Student: The target is ribosome maturation factor RimM from Bdellovibrionota.

Target sequence: MKKEDLVKLAFVAHPHGIKGEAEIRLINDNPEESILDDEMKVWLFPSSPKSKIKTTGEEWTIAKIRFGNKVICQFEGIKDRTHLESLIPFEIYLDRESFPEPEDDEIYLVDLVDMDVVNQEGVKVGKLESFSDNGMQYLFDVRMDTGEVVTLPYVDAFFPEIDMEEKKITMIMPEYTE

Starting minibinder: PSLLRRFFESAAEQMMEEGPSERDGEALKQFYNYNSKRGRLSDDDKRFMEETIREYLRKVREAR

Folding the sequences together gives this model.
Amino acid sequence: MKKEDLVKLAFVAHPHGIKGEAEIRLINDNPEESILDDEMKVWLFPSSPKSKIKTTGEEWTIAKIRFGNKVICQFEGIKDRTHLESLIPFEIYLDRESFPEPEDDEIYLVDLVDMDVVNQEGVKVGKLESFSDNGMQYLFDVRMDTGEVVTLPYVDAFFPEIDMEEKKITMIMPEYTE
Amino acid sequence: PSLLRRFFESAAEQMMEEGPSERDGEALKQFYNYNSKRGRLSDDDKRFMEETIREYLRKVREAR
Repeated sequence: MKKEDLVKLAFVAHPHGIKGEAEIRLINDNPEESILDDEMKVWLFPSSPKSKIKTTGEEWTIAKIRFGNKVICQFEGIKDRTHLESLIPFEIYLDRESFPEPEDDEIYLVDLVDMDVVNQEGVKVGKLESFSDNGMQYLFDVRMDTGEVVTLPYVDAFFPEIDMEEKKITMIMPEYTE
Repeated sequence: PSLLRRFFESAAEQMMEEGPSERDGEALKQFYNYNSKRGRLSDDDKRFMEETIREYLRKVREAR
């Protein structure tokens, strides 16, 4: 399983307690939007040379995860703090095919990557290359068919409509006058 | 003007036309901050965007 085929969901740098539990930092900082759950098989990748996790990744199972003021996870096979400390820091990844079906109003932003970006008239002008979260708003990196990348906030003034059925993202294109 | 400047101008004009808001002012600031940090804006574009954001936020305050 190649890392580039997986979706990063969380970062882990701190143990919790003495029995091998870990504090999880979710990428989107919203536990209600997290798809992590008990008994899920996930991929762990080291984020530092100090981690004993193989750089090619390791498959681990979440024994239990709970969402409170902190997100706390126990992995199968990790029994104490010393063992966990040998593995941190690491990142948690999941195969997209393992995501639950989105609810009717829900859009997974990872599903928008590689969709066509069209102008207000439906004409293709580029593709969504990637997105990021700066803590306040999502930012979309659009690769224009002309070759450049433009990074725009995900707000209605730039992206008024997403059509998941047609796989099109509408982007407001500037007009020239004069 | 650069493509990024054209996107900025178009969005700022639309946002002003629809009525100034703090949310849209923040979107303009995020546009500027993100692209500036990545070296995508000329000094002239930076000055233009900073002035436009300042004027936009002034109008947000006036609309209260």

All structures and binding outcomes here are computed predictions, not measurements.

What happens with the binder changes Leu3Arg, Phe7Met and Arg23Glu?

Tutor: The starting binder has no reliable placement, so its contacts are unknown. This variant ranks worse and is also unplaced, leaving no structural explanation.

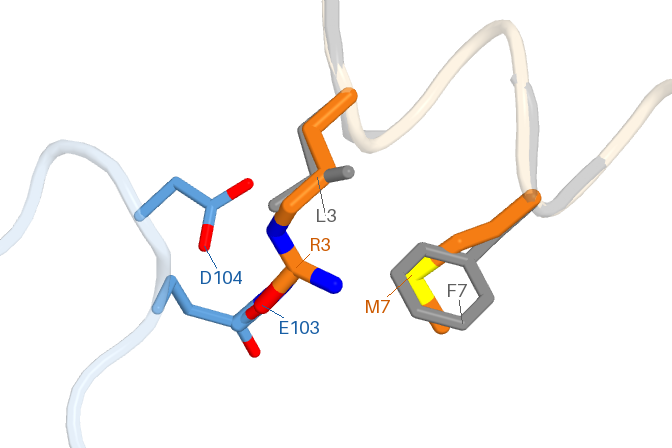
Phe7Met and Leu3Arg near target Glu103 and Asp104, old binder overlaid on the new pose, with old side chains gray, new ones orange and target residues blue. In every panel, a dashed line is a polar contact in that particular model; the text follows the consensus of the predictions, so the two can differ.

Student: What about Ala11Phe in helix 1, with Glu26Phe and Asn35His in helix 2?

Tutor: Predicted affinity decreases from the start, and the pose stays uncertain.

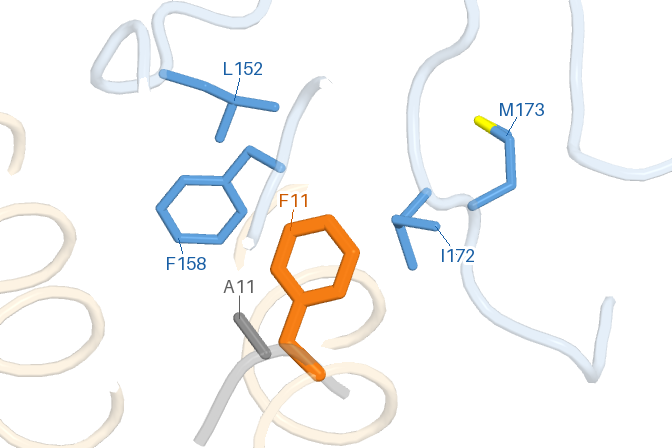
Ala11Phe with target Leu152, Phe158, Ile172 and Met173.

Student: And Pro1Leu, Phe7Ile, Arg23Lys and Tyr34Arg?

Tutor: Computed binding goes down. Two aromatic rings are gone, but no dependable contacts show whether that matters.

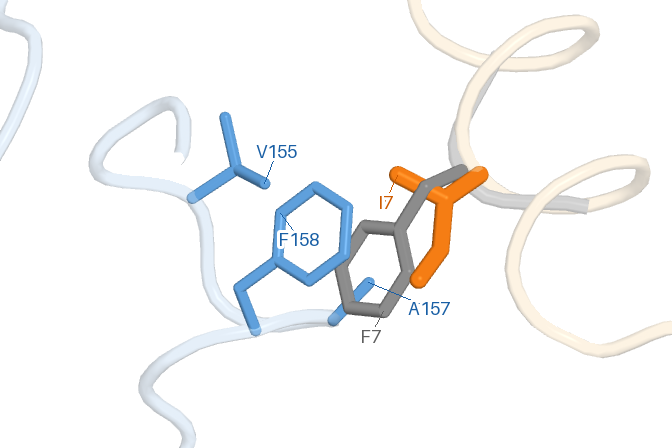
Phe7Ile near target Val155, Ala157 and Phe158, old binder overlaid.

Student: How do Phe7Gln, Ala11Ser, Ala27Ile and Arg40Tyr fare?

Tutor: They rank worse than the start, again without a settled position.

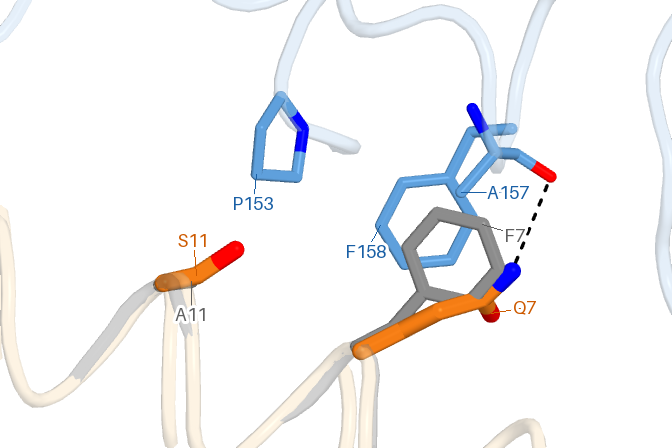
Phe7Gln and Ala11Ser near target Pro153 and Phe158, old binder overlaid.

Student: And Arg6Glu alone?

Tutor: This charge reversal in helix 1 is predicted to destabilize the complex. The placement is too uncertain to say why.

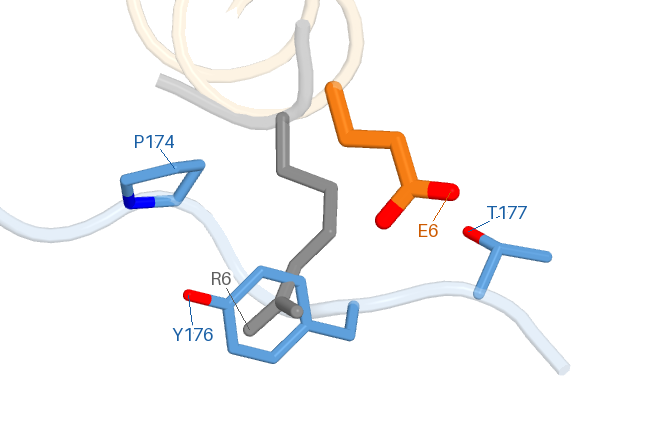
Arg6Glu with target Pro174, Tyr176 and Thr177.

Student: What of Phe7Met, Ser10Asp and Ala27His?

Tutor: Predicted affinity decreases, with no trustworthy pose. The start remains the best design so far.

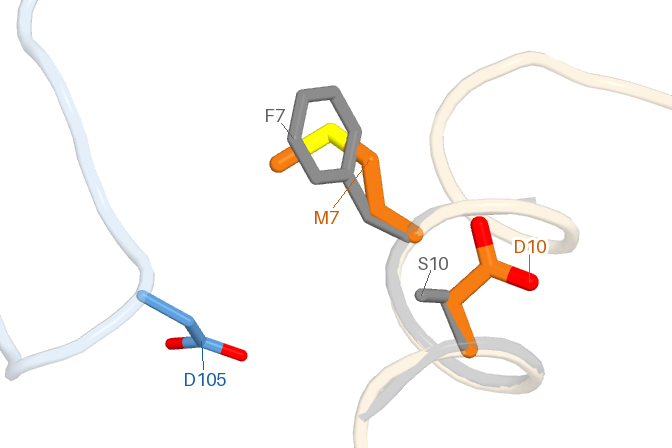
Phe7Met and Ser10Asp near target Asp105, old binder overlaid.

Student: And Arg40Leu, in the loop after helix 2?

Tutor: Computed binding goes up sharply, and the change is carried forward. The binder now has a credible pose, yet Leu40 makes no consistent target contact. The effect may be indirect, perhaps through the loop's shape.

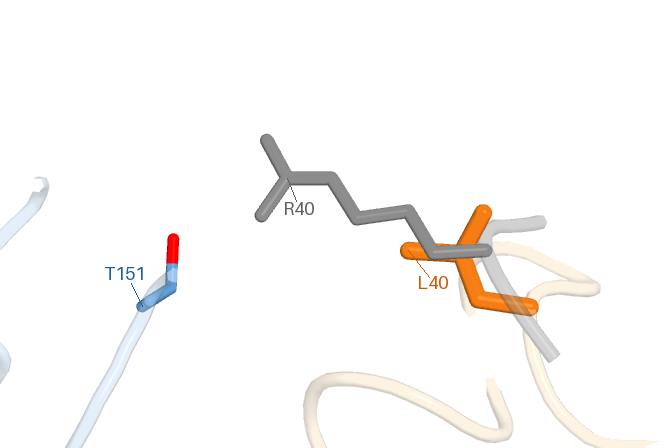
Arg40Leu with target Thr151.

Student: On that design, what does Asp24Glu do?

Tutor: Asp24, in helix 2, grazes target Val155. The variant ranks far worse and is dropped. Glu24 brushes target Val155 and Ala157, while binder Gln14 and Glu26 lose their packing against target Ala157 and Gln137, respectively. The charge is unchanged, so the extra length may be shifting the helices.

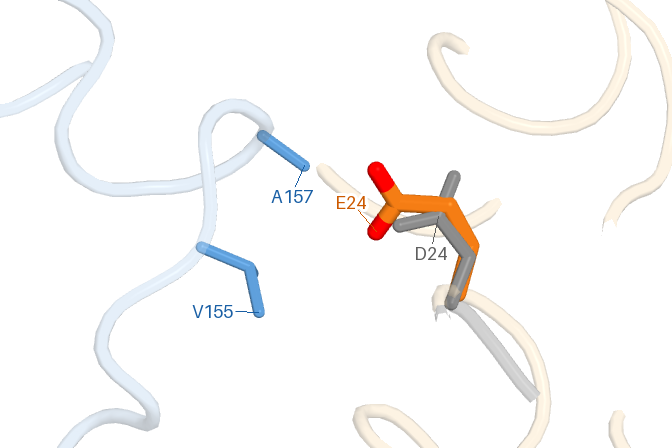
Asp24Glu with target Val155 and Ala157.

Student: What about Leu3Gln, Phe7Leu and Gln14Arg, all in helix 1?

Tutor: Leu3 skims target Glu148, Val150 and Pro174, and Gln14 meets target Ala157. Phe7 sits in a hydrophobic target patch of Val150, Leu152, Phe158, Met171, Met173 and Pro174. Predicted affinity decreases greatly, and the pose becomes unreliable. Losing the ring could contribute, though the changes aren't separated.

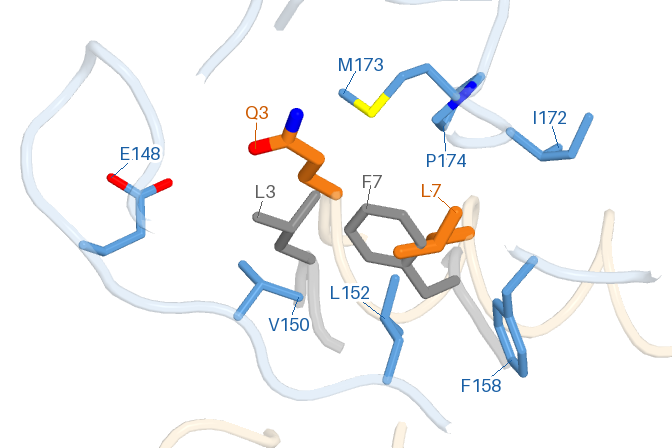
Phe7Leu and Leu3Gln with target Glu148, Val150, Leu152 and Phe158.

Student: And Arg6Ala, Ser10Gln, Glu17Ala and Arg23Tyr?

Tutor: Arg6 lies against target Pro174 and Tyr176, Ser10 grazes target Ile172 and Pro174, and Glu17 has no regular partner. Arg23's backbone hydrogen-bonds to target Gln137. The modelled interface improves, and all four changes are kept.

Tyr23 retains that bond and adds packing against target Gln137 and Val155. Gln10 hydrogen-bonds to the target backbone at Met173 and Glu175 and, like Ala6, rests on target Pro174. Ala17 stays free. The added contacts plausibly outweigh binder Glu26 slipping off target Gln137.

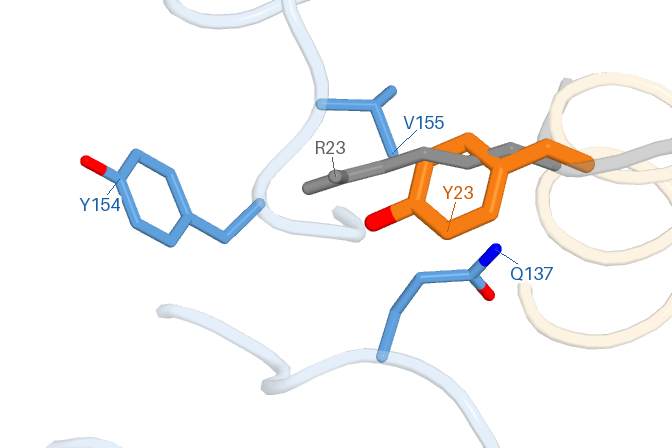
Arg23Tyr with target Gln137, Tyr154 and Val155.

Student: How about Leu4Tyr, Phe7Met, Tyr23Phe and Phe31Trp?

Tutor: Leu4 brushes target Val150, Phe7 and Tyr23 sit as described, and Phe31 presses against target Leu152, Pro153 and Phe158. This round is predicted to destabilize the complex severely. No dependable pose remains, so crowding by the larger residues at 4 and 31 is only a guess.

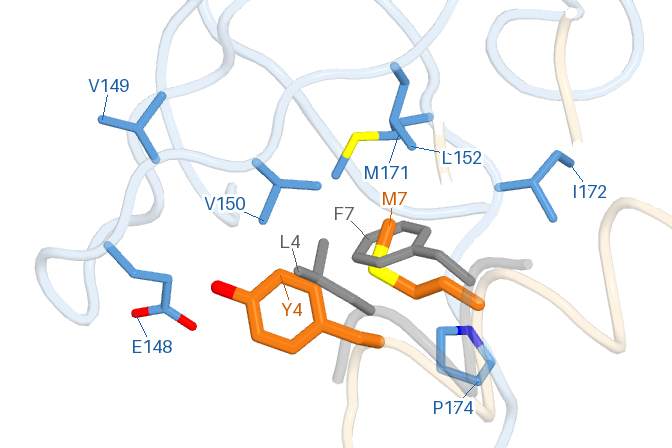
Phe7Met and Leu4Tyr with target Val150, Leu152 and Met171.

Student: And Ala11Gly, Glu26Gln and Tyr34Val?

Tutor: Ala11 contacts target Phe158, and Glu26 target Met136. Tyr34 leans on target Leu139 and Thr151, hydrogen-bonding to the latter. Predicted affinity increases, making this the best design so far.

Gly11 only skims target Ala157 and Phe158, while Gln26 and Val34 keep target Met136 and Leu139, respectively. Elsewhere, binder Leu4 settles onto target Val150, binder Asn35 hydrogen-bonds to target Thr151's backbone, and binder Arg38 forms a salt bridge with target Asp141. Smaller side chains may let the helices sit closer.

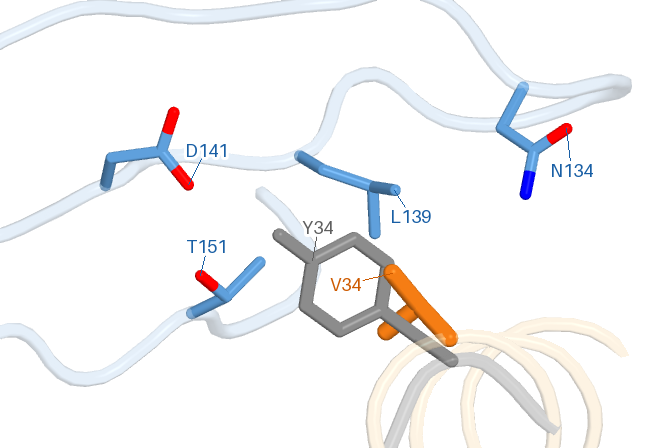
Tyr34Val with target Asn134, Leu139, Asp141 and Thr151.

Student: What do Leu4Phe, Ala6Leu, Phe7Met and Ala27Lys do?

Tutor: Leu4 and Phe7 occupy the hydrophobic patch, and Ala6 meets target Pro174 and Tyr176. Ala27 nestles among target Gln137, Pro153 and Val155, its backbone hydrogen-bonded to that glutamine. Computed binding goes down steeply, and the placement becomes uncertain. A long, charged lysine may not fit where alanine does, but any of the four could be responsible.

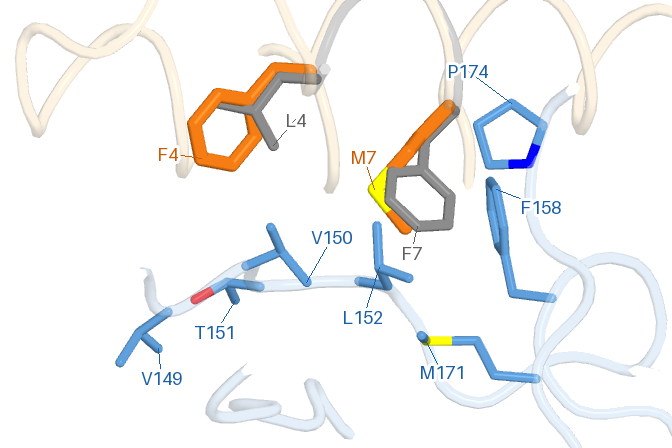
Phe7Met and Leu4Phe near target Val150 and Leu152, variant overlaid on the earlier pose.

Student: And Phe7Leu, Gln10Glu and Tyr23Arg?

Tutor: Phe7 spans its patch, Gln10 now just rests on target Pro174, and Tyr23 covers target Met136, Gln137 and Val155. The modelled interface deteriorates. Leu7 reaches only target Val150, Leu152 and Met173, Glu10 shifts to target Ile172, and Arg23 merely grazes target Gln137. Reduced aromatic packing is a likely cause.

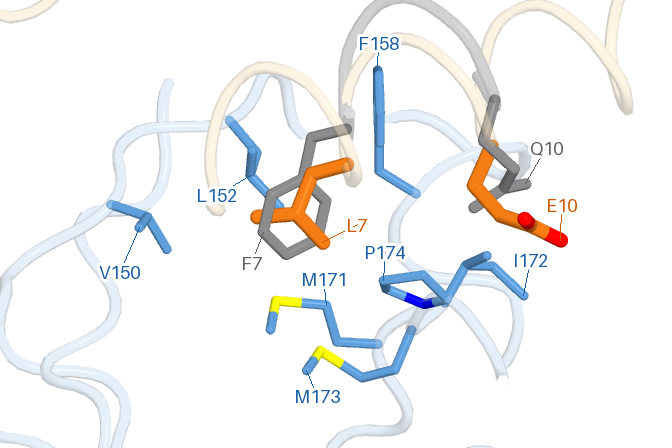
Phe7Leu and Gln10Glu with target Leu152, Ile172, Met173 and Pro174.

Student: What about Pro1Ala, Phe7Leu, Met15Phe and Gln26Phe?

Tutor: Pro1 has no lasting contact, Phe7 fills the patch, Met15 meets target Ala157, and Gln26 target Met136. The variant ranks far worse. Phe15 adds target Val155, and Phe26 adds target Asn134 and Gln137. However, Leu7 holds only target Leu152 and Pro174, and binder Ala27 loses target Val155. Extra contacts at the edge apparently cannot replace those at the center.

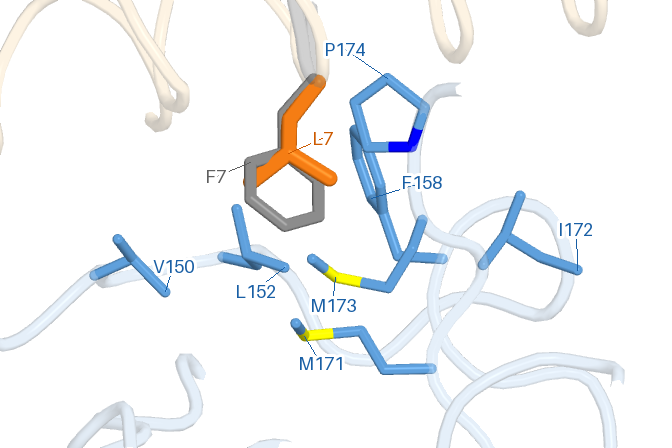
Phe7Leu with target Val150, Leu152, Phe158 and Pro174.

Student: And Leu3Met, Gln26Glu and Asn35Leu?

Tutor: Leu3 touches target Glu148, Gln26 touches target Met136, and Asn35 bonds to target Thr151's backbone. Predicted affinity decreases sharply, leaving no reliable pose. Leucine's side chain cannot make asparagine's hydrogen bond, which may matter more than Glu26, present in earlier well-placed designs.

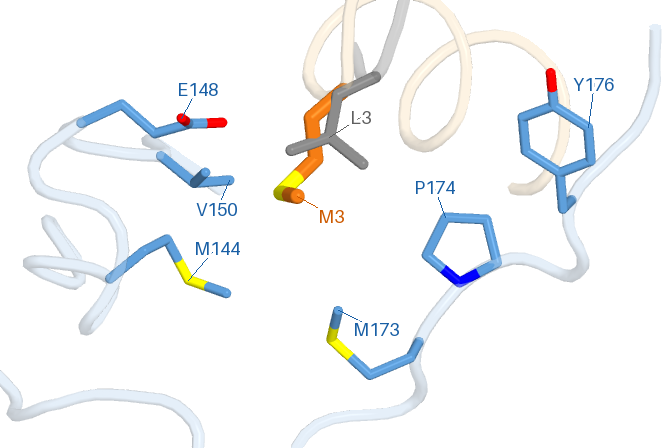
Leu3Met with target Met144, Glu148 and Val150.

Student: How do Ser2Phe, Phe7Gln and Gln26Asn fare?

Tutor: Ser2 skims target Tyr176, with Phe7 and Gln26 placed as before. Computed binding goes down. Phe2 lies against target Tyr176, Asn26 hydrogen-bonds to target Gln137, and Gln7 bonds to target Ile172's backbone. Yet Gln7 covers less of the patch, and binder Val34 leaves target Leu139. The new bonds probably don't repay the lost hydrophobic burial.

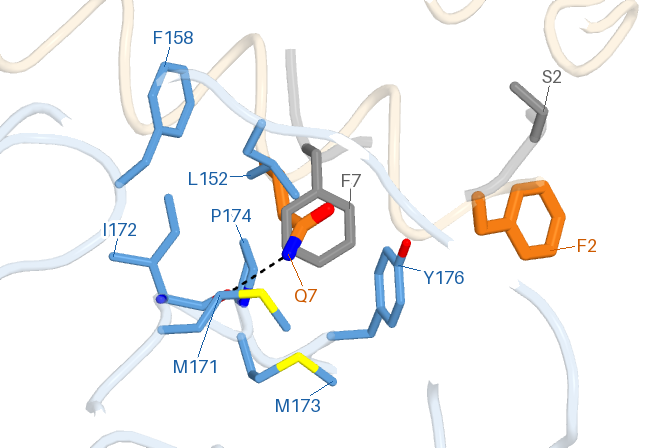
Phe7Gln and Ser2Phe with target Leu152, Ile172, Pro174 and Tyr176.

Student: And Pro1Thr, Gln10Leu, Gly11Val and Gln30Glu?

Tutor: Pro1 is free, and Gln10 rests on target Pro174. Gly11 brushes target Ala157 and Phe158, and Gln30 brushes target Asn134, Gln137 and Leu139. This round ranks far worse. Leu10 adds target Ile172, Val11 presses against target Ala157 and Phe158, and Glu30 hydrogen-bonds to target Asn134, so the contacts don't explain the drop.

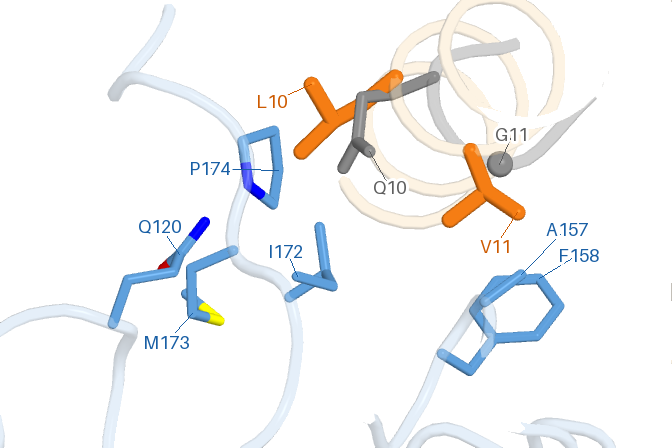
Gln10Leu and Gly11Val with target Ala157, Phe158, Ile172 and Pro174.

Student: Which design is best overall?

Tutor: The one carrying Arg6Ala, Ser10Gln, Ala11Gly, Glu17Ala, Arg23Tyr, Glu26Gln, Tyr34Val and Arg40Leu. It ranks far better than the start, with a confidently predicted interface.

Its sequence: PSLLRAFFEQGAEQMMAEGPSEYDGQALKQFYNVNSKRGLLSDDDKRFMEETIREYLRKVREAR

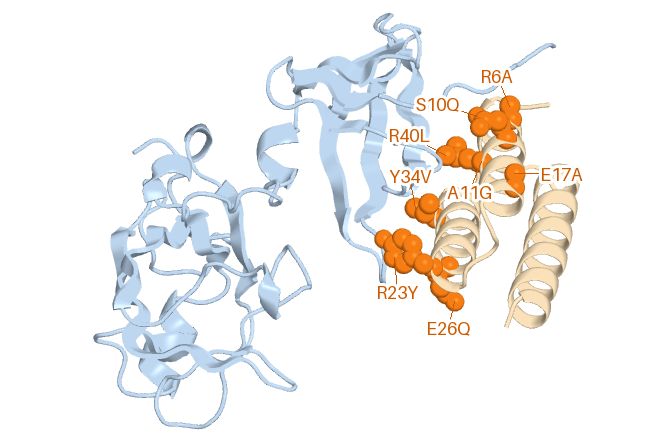
The final complex, target pale blue and binder pale orange, with side chains that differ from the start as orange spheres.

Student: What does this target want from a binder?

Tutor: The predictions favor a hydrophobic center, with binder Phe7 and Phe31 against the patch around target Leu152 and Phe158, and binder Leu4 on target Val150. Beside it, they favor an aromatic Tyr23 and a small Ala27 on the binder, both meeting target Gln137 and Val155. Polar anchors come from binder Asn35, whose amide reaches target Thr151's backbone, and binder Arg38, whose positive charge pairs with target Asp141.

Small residues at binder positions 6, 11 and 34 and glutamines at 10 and 26 are favored too, though they arrive in groups. Only Leu40 earns individual credit, despite lacking a steady contact.

The predictions argue against lengthening binder Asp24 and, less directly, against bulk at 4, 11 or 27 or losing Asn35. Every variant replacing Phe7 ranks worse, always alongside other changes, so keeping that ring is the safer choice.